Fitting a minibinder to the peroxiredoxin prxA

A surface that mixes exposed hydrophobic side chains with polar loops sets a binder two tasks: it must cover the nonpolar groups, and it must replace the hydrogen bonds that nearby polar groups lose as water leaves. The site on prxA, a putative peroxiredoxin from Emericella nidulans, is such a surface, and the binder is a helical protein of 65 residues. Every structure and outcome here comes from computer prediction rather than laboratory measurement.

Target sequence: MSGLKAGDSFPADVVFSYIPWTEEKGEITSCGIPINYYASKEWADKKVILFALPGAFTPVCSARHVPEYIERLPEIRAKGVDVVAVLAYNDAFVMSAWGKANGVKNDDILFLSDPEAKFSKSIGWADEEGRTKRYAIVLDHGKVTYAALEPAKNHLEFSSAETVIKHL

Starting binder: MTIEELERMLDNARTQEQFEELHQILYDLANDPGGMPQYRLNVLAVFARFLKKYPRYVAEEERRQ

The predicted pose of the binder on its target:
């Protein structure tokens, strides 16, 4: 199966990795331990935005993609979204630090690792170097209501916060 | 490389080429699974400072154009 589209069910048994945020370990130089995030189970009864990008701490992703979701988060929540998650191939230590670098607290946006880009590869949305491509998926109780893959590595239009909000 | 050396590179960087070189160094060190955990976290702290400096400089230069 190549990609996901509106009307599809989100695949069963999708598991990511992350380090939950805590106030005690809020500094980048202090962190918890990676644990599994059972996405298919966690998201089955929720409205979710999952967006993905080629890498944490890269200029375009750090300057535009993630900050735009942070800026629009109140509007996104007002549209009934329960979970906003960003996904990249980097490990959970890097993703956790990136969340802190963006000032995100209380897991208001989940910074999830796609280990080995396993999920992204399974839907054909990983690149030849094993990185997650840039895409967005909107879920409502486990059903895909919007999904879009960017046509090029540095293109940011169909997975941006501005565009995704229009499909909530 | 030591954290102090990385911090000095960040403090001294001025050109686009220097920022691009430092970005690659930080990225490789932060994503090295063989690195010592606390060292990786310390690298990531420098990386966070780097990203705050770099995007603002580029954005301000583009606005003046």
């Amino acid at each position: 199966m190549s990609g996901l589209k509106a009307g599809d069910s989100f695949p069963a048994d999708v598991v990511f990795s992350y380090i939950p945020w805590t106030e005690e370990k809020g500094e980048i130089t202090s962190c918890g331990i990676p644990i599994n995030y059972y996405a298919s189970k966690e998201w089955a009864d929720k409205k979710v935005i999952l967006f993905a990008l080629p890498g944490a701490f890269t200029p375009v992703c750090s300057a535009r993609h993630v900050p735009e979701y942070i800026e629009r988060l109140p509007e996104i929540r007002a549209k009934g979204v329960d979970v906003v998650a960003v996904l990249a191939y980097n490990d959970a230590f890097v993703m956790s630090a990136w969340g802190k670098a963006n000032g995100v607290k209380n897991d208001d946006i989940l910074f999830l690792s796609d280990p080995e880009a396993k999920f992204s590869k399974s839907i054909g949305w990983a690149d030849e170097e094993g990185r997650t491509k840039r895409y967005a998926i909107v879920l409502d109780h486990g059903k895909v209501t919007y999904a879009a893959l960017e046509p090029a590595k540095n293109h940011l239009e169909f997975s941006s916060a501005e565009t995704v909000i229009k499909h909530l | 490389m030591t954290i102090e050396e990385l911090e000095r590179m960040l403090d001294n960087a001025r050109t686009q080429e220097q920022f691009e070189e430092l970005h690659q160094i930080l990225y490789d060190l932060a994503n090295d699974p063989g690195g010592m955990p606390q060292y990786r976290l310390n690298v990531l702290a420098v990386f966070a400072r780097f990203l705050k400096k770099y995007p603002r400089y580029v954005a301000e230069e583009e606005r003046r154009q």

At the start, the binder's helix 2 makes hydrogen bonds to target F57, Y89 and N90, while helix 3 lays nonpolar side chains against target I28, C31, F57, V94 and their neighbours. Each mutant is made from the parent sequence, meaning the best design so far, and compared with it. Residues belong to the binder unless marked as the target's.

1. N31Y+P55Y. N31 in helix 2 hydrogen-bonds to target N90, while P55 in helix 3 has no lasting contact. The modelled interaction gets much weaker. Y31 lies against target N90 and V94 and bonds to the target backbone at A56, and Y55 bonds to it at T58, P59 and A63. However, Y27 trades its bond to target N90 for one to target R131. The new contacts may be poor compensation for disturbing the polar network around target N90.

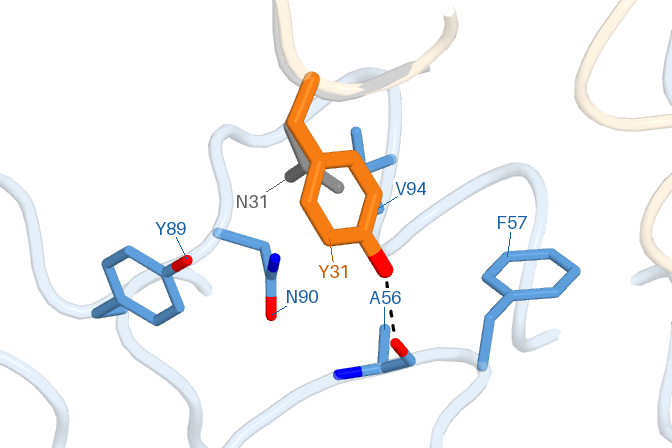
N31Y beside target A56, F57, Y89, N90 and V94, with the old side chain gray, the new one orange and the target blue. Dashes in these pictures mark polar contacts in a single prediction; the text goes by what most predictions agree on, which may be fewer bonds.

2. H23V+Q38L. H23 in helix 2 and Q38 in helix 3 hydrogen-bond to the target backbone, at F57 and T29 respectively. This mutant is expected to be a much weaker binder. V23 rests on target P59, and L38 finds no steady partner. Neither side chain can form a hydrogen bond, which probably explains the loss, though their shares cannot be separated.

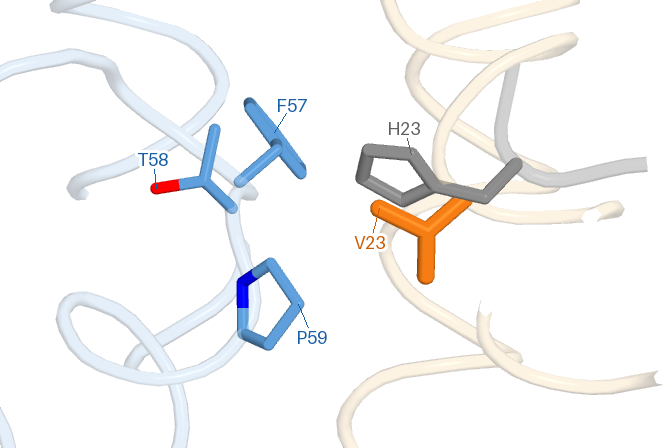
H23V with target F57, T58 and P59.

3. Q18D+P37L. Neither Q18 in helix 2 nor P37 early in helix 3 holds a contact with the target. The modelled interaction gets stronger, and this mutant becomes the parent sequence. D18 stays out of contact, but L37 meets target F93, and L41 now also touches target S30. Covering an aromatic ring with leucine is a plausible source of the gain, although the substitutions come together.

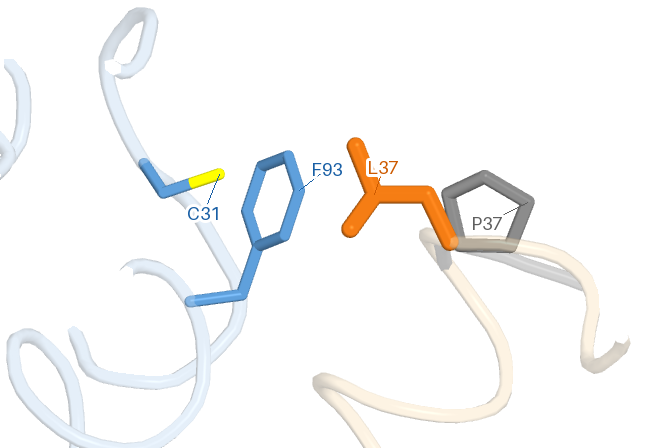
P37L with target C31 and F93.

4. H23N+L51A. Both original residues engage target F57, H23 through a backbone hydrogen bond and L51, in helix 3, through nonpolar contact. A weaker binder is expected. N23 only grazes target F57 and P59, and A51 loses touch with the target. Both replacements seem too short, even though asparagine can form hydrogen bonds.

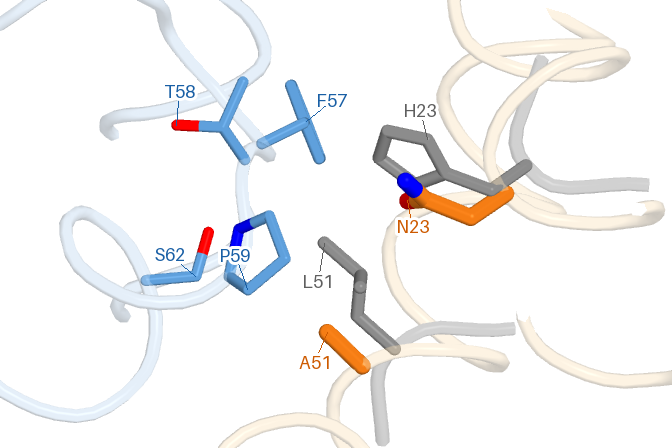
H23N+L51A with target F57, T58, P59 and S62.

5. Q38R+L44F. Q38 bonds to the backbone of target T29, and L44 in helix 3 sits among target F57, V94 and A97. The modelled interaction is about as strong as before, so the parent sequence stays. R38 keeps the backbone bond. F44 reaches target I28 and F93 but leaves target F57, and A45 parts from target I28, so the larger ring may simply exchange one patch for another.

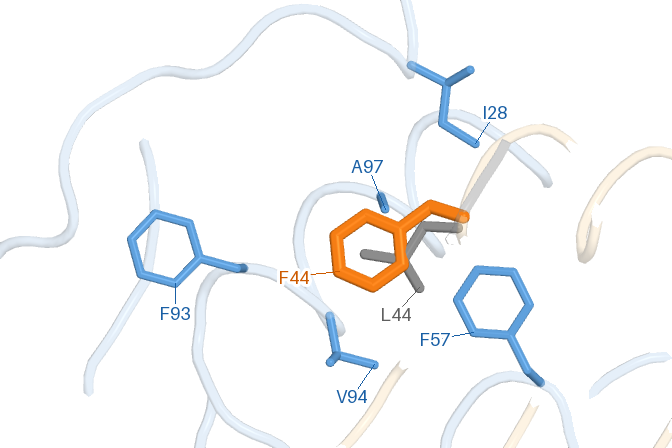
L44F with target I28, F57, F93, V94 and A97.

6. Y57F+Q65L. Y57 in helix 3 leans on target P59, and the terminal Q65 on target N154. Predicted binding hardly changes, and neither substitution is kept. Both new residues have the same partners as the old, which suggests that the hydroxyl and the amide contribute little here.

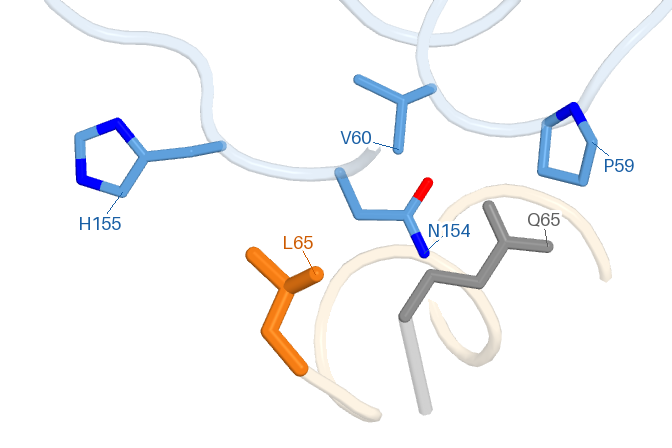
Q65L with target P59, V60, N154 and H155.

7. G35K+F47L. G35, in the loop before helix 3, has no regular partner, while F47 in that helix lies against target F57. The mutant is expected to be a stronger binder and takes over as the parent sequence. L47 still touches target F57 and K35 makes no steady contact, so the contacts do not explain the gain. Leucine might fit the ring better, or replacing glycine might stiffen the loop.

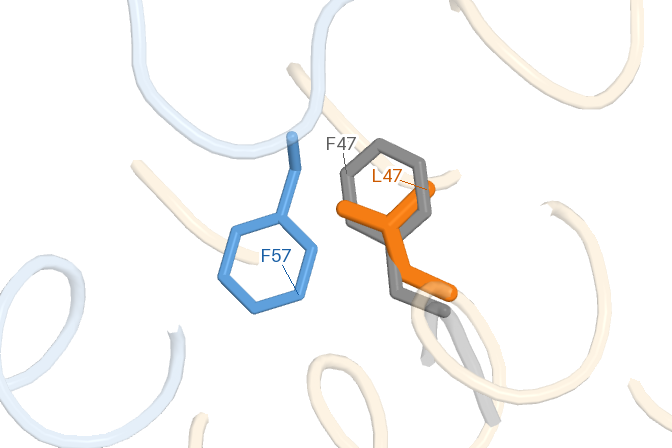
F47L with target F57.

8. N31Y+L37W. N31 bonds to target N90, and L37 covers target F93. The modelled interaction becomes far weaker. W37 remains on target F93, and Y31 bonds to both target N90 and the backbone of target A56, but Y27 loses its hydrogen bonds to target Y89 and N90. As in mutant 1, a bulky residue at 31 appears to disturb Y27, one helical turn away, though the tryptophan may also carry a cost.

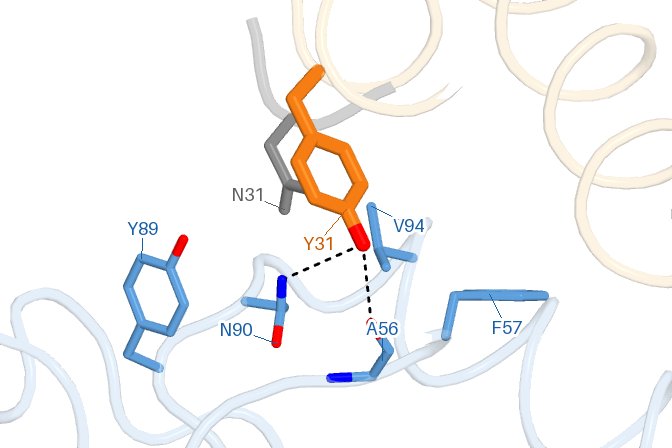
N31Y with target A56, F57, Y89, N90 and V94.

9. D11A+D18Q. D11 in helix 1 and D18 in helix 2 both lack stable target contacts. Expected binding stays about level, and the parent sequence is retained. The new residues are also out of contact, although the backbone of Q65 gains a bond to target N154. Restoring Q18 without evident cost hints that P37L matters more in mutant 3, unless D11A masks a loss here.

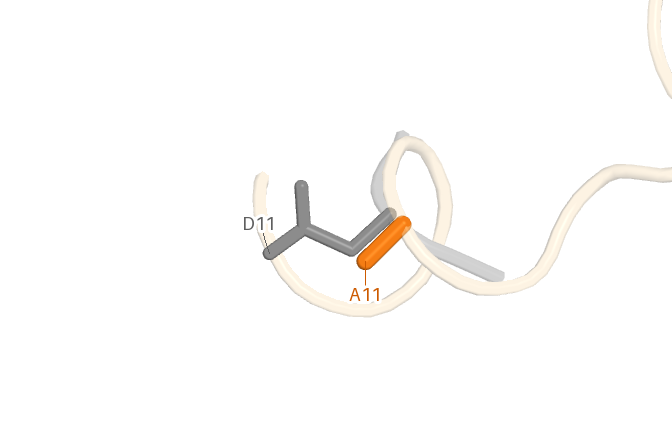
D11A, with no target residue near enough to draw.

10. L44F+A45S. L44 contacts target F57, V94 and A97, and its helix 3 neighbour A45 contacts target I28. The modelled interaction is essentially unchanged, and the pair is set aside. F44 again shifts from target F57 to target I28 and F93, S45 only brushes target I28 and T29, and Q38 loses its backbone bond. Position 44 seems to have room for an aromatic ring without clearly profiting from it.

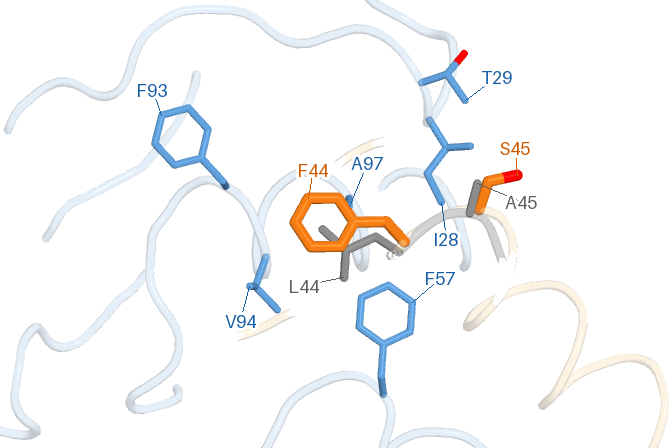
L44F+A45S with target I28, T29, F57, F93, V94 and A97.

11. Y39F+Y57F. In helix 3, Y39 has no persistent contact and Y57 touches target P59. This mutant is expected to bind about as well as the parent sequence, which it does not replace. Binder F39 stays free and binder F57 keeps its contact. The binder's tail gains hydrogen bonds to target N154 and H155, while A45 and E62 lose contact with target I28 and R64 respectively. These changes may offset each other, or may each be worth little.

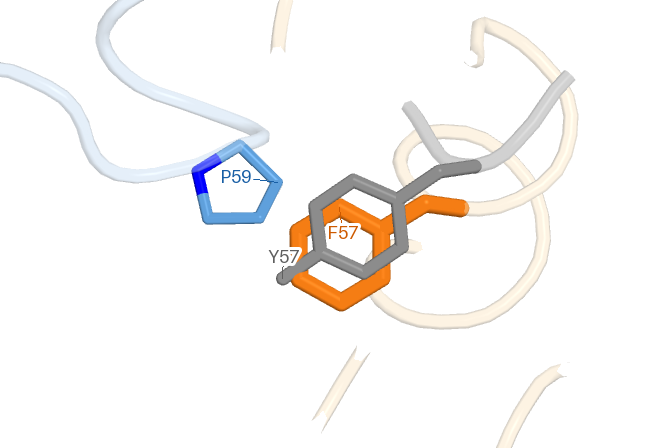
Y57F with target P59.

12. D11A+P55A. Neither D11 nor P55 steadily touches the target. The modelled interaction strengthens, and both substitutions enter the parent sequence. The alanines make no lasting contact either, but Y54 replaces Y57 against target P59, while A45 and V58 leave target I28 and A63 respectively. Proline interrupts helical hydrogen bonding, so removing it may let helix 3 settle differently. The level result with D11A in mutant 9 fits this reading without proving it.

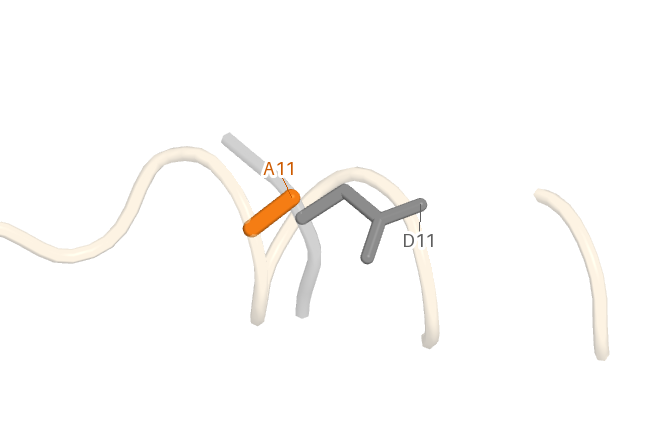
D11A, shown without target residues because none lies close enough.

13. N31S+A48I. N31 bonds to target N90, and A48 in helix 3 only skims target I28, F57 and A101. A far weaker binder is expected. I48 makes fuller contact with those same residues, but S31 scarcely reaches target N90. Serine is probably too short to hold the hydrogen bond, and isoleucine may also crowd a space suited to alanine.

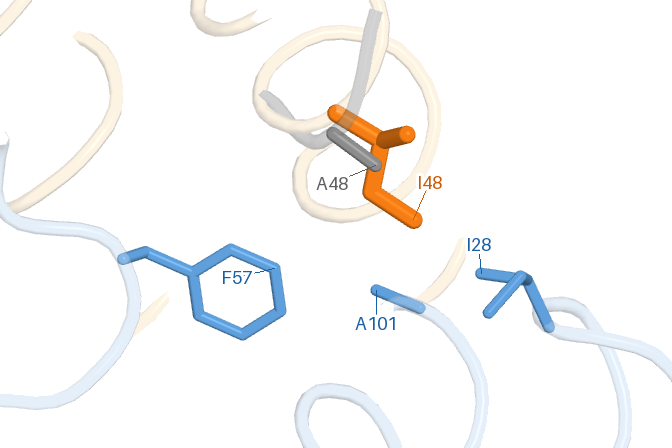
A48I with target I28, F57 and A101.

14. L37M+L51T. In the parent sequence, L37 touches target C31 and F93, and L51 touches target F57 and S62. The modelled interaction gets weaker. M37 keeps only target F93, and T51 only target F57. Reduced nonpolar coverage is a likely cause, in keeping with mutant 4, where a smaller residue at 51 also accompanies a loss.

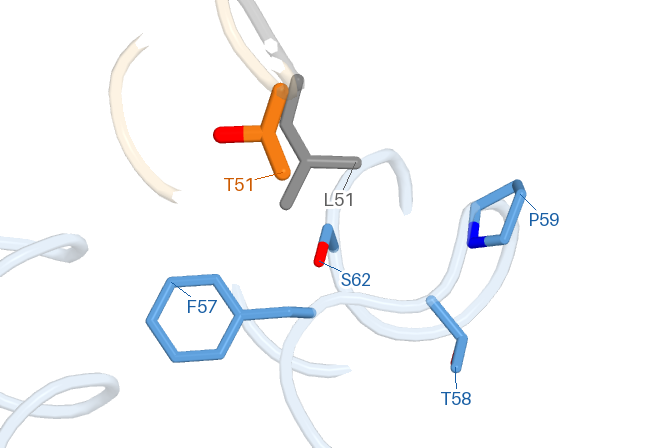
L51T with target F57, T58, P59 and S62.

The best design is mutant 12, which carries D11A+Q18D+G35K+P37L+F47L+P55A relative to the start. It is expected to be a much stronger binder than the starting design, and its interface is predicted with confidence.

Final binder: MTIEELERMLANARTQEDFEELHQILYDLANDPGKMLQYRLNVLAVLARFLKKYARYVAEEERRQ

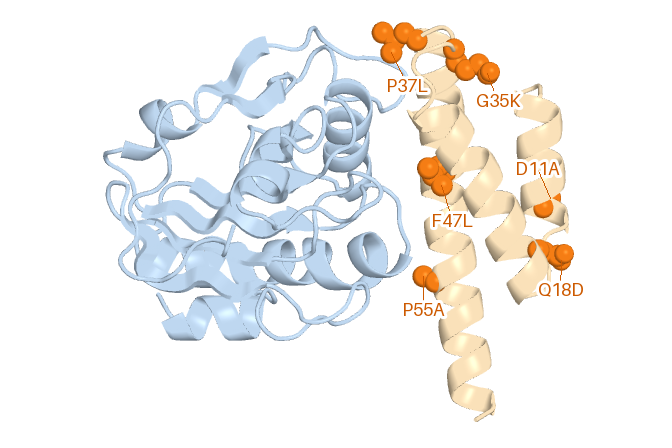
The final complex, with the target pale blue, the binder pale orange and side chains that differ from the start as orange spheres.

The predictions favor a binder that keeps the polar contacts of helix 2: H23 to the backbone of target F57, Y27 to target Y89 and N90, and N31 to target N90. Every mutant that alters 23 or 31 is predicted to bind more weakly, although each also carries another substitution. On helix 3, R40 forms a salt bridge with target D91, and either glutamine or arginine at 38 can reach the backbone of target T29.

For the nonpolar surface, the predictions favor leucines: L37 over target C31 and F93, L41 along target T29 to C31, and L44, L47 and L51 around target F57, with phenylalanine tolerated at 44. They also favor designs without the prolines at 37 and 55. They argue against shrinking 51, shortening 23, or making 31 either bulkier or smaller, since added contacts elsewhere do not rescue any mutant that disrupts the hydrogen bonds of helix 2.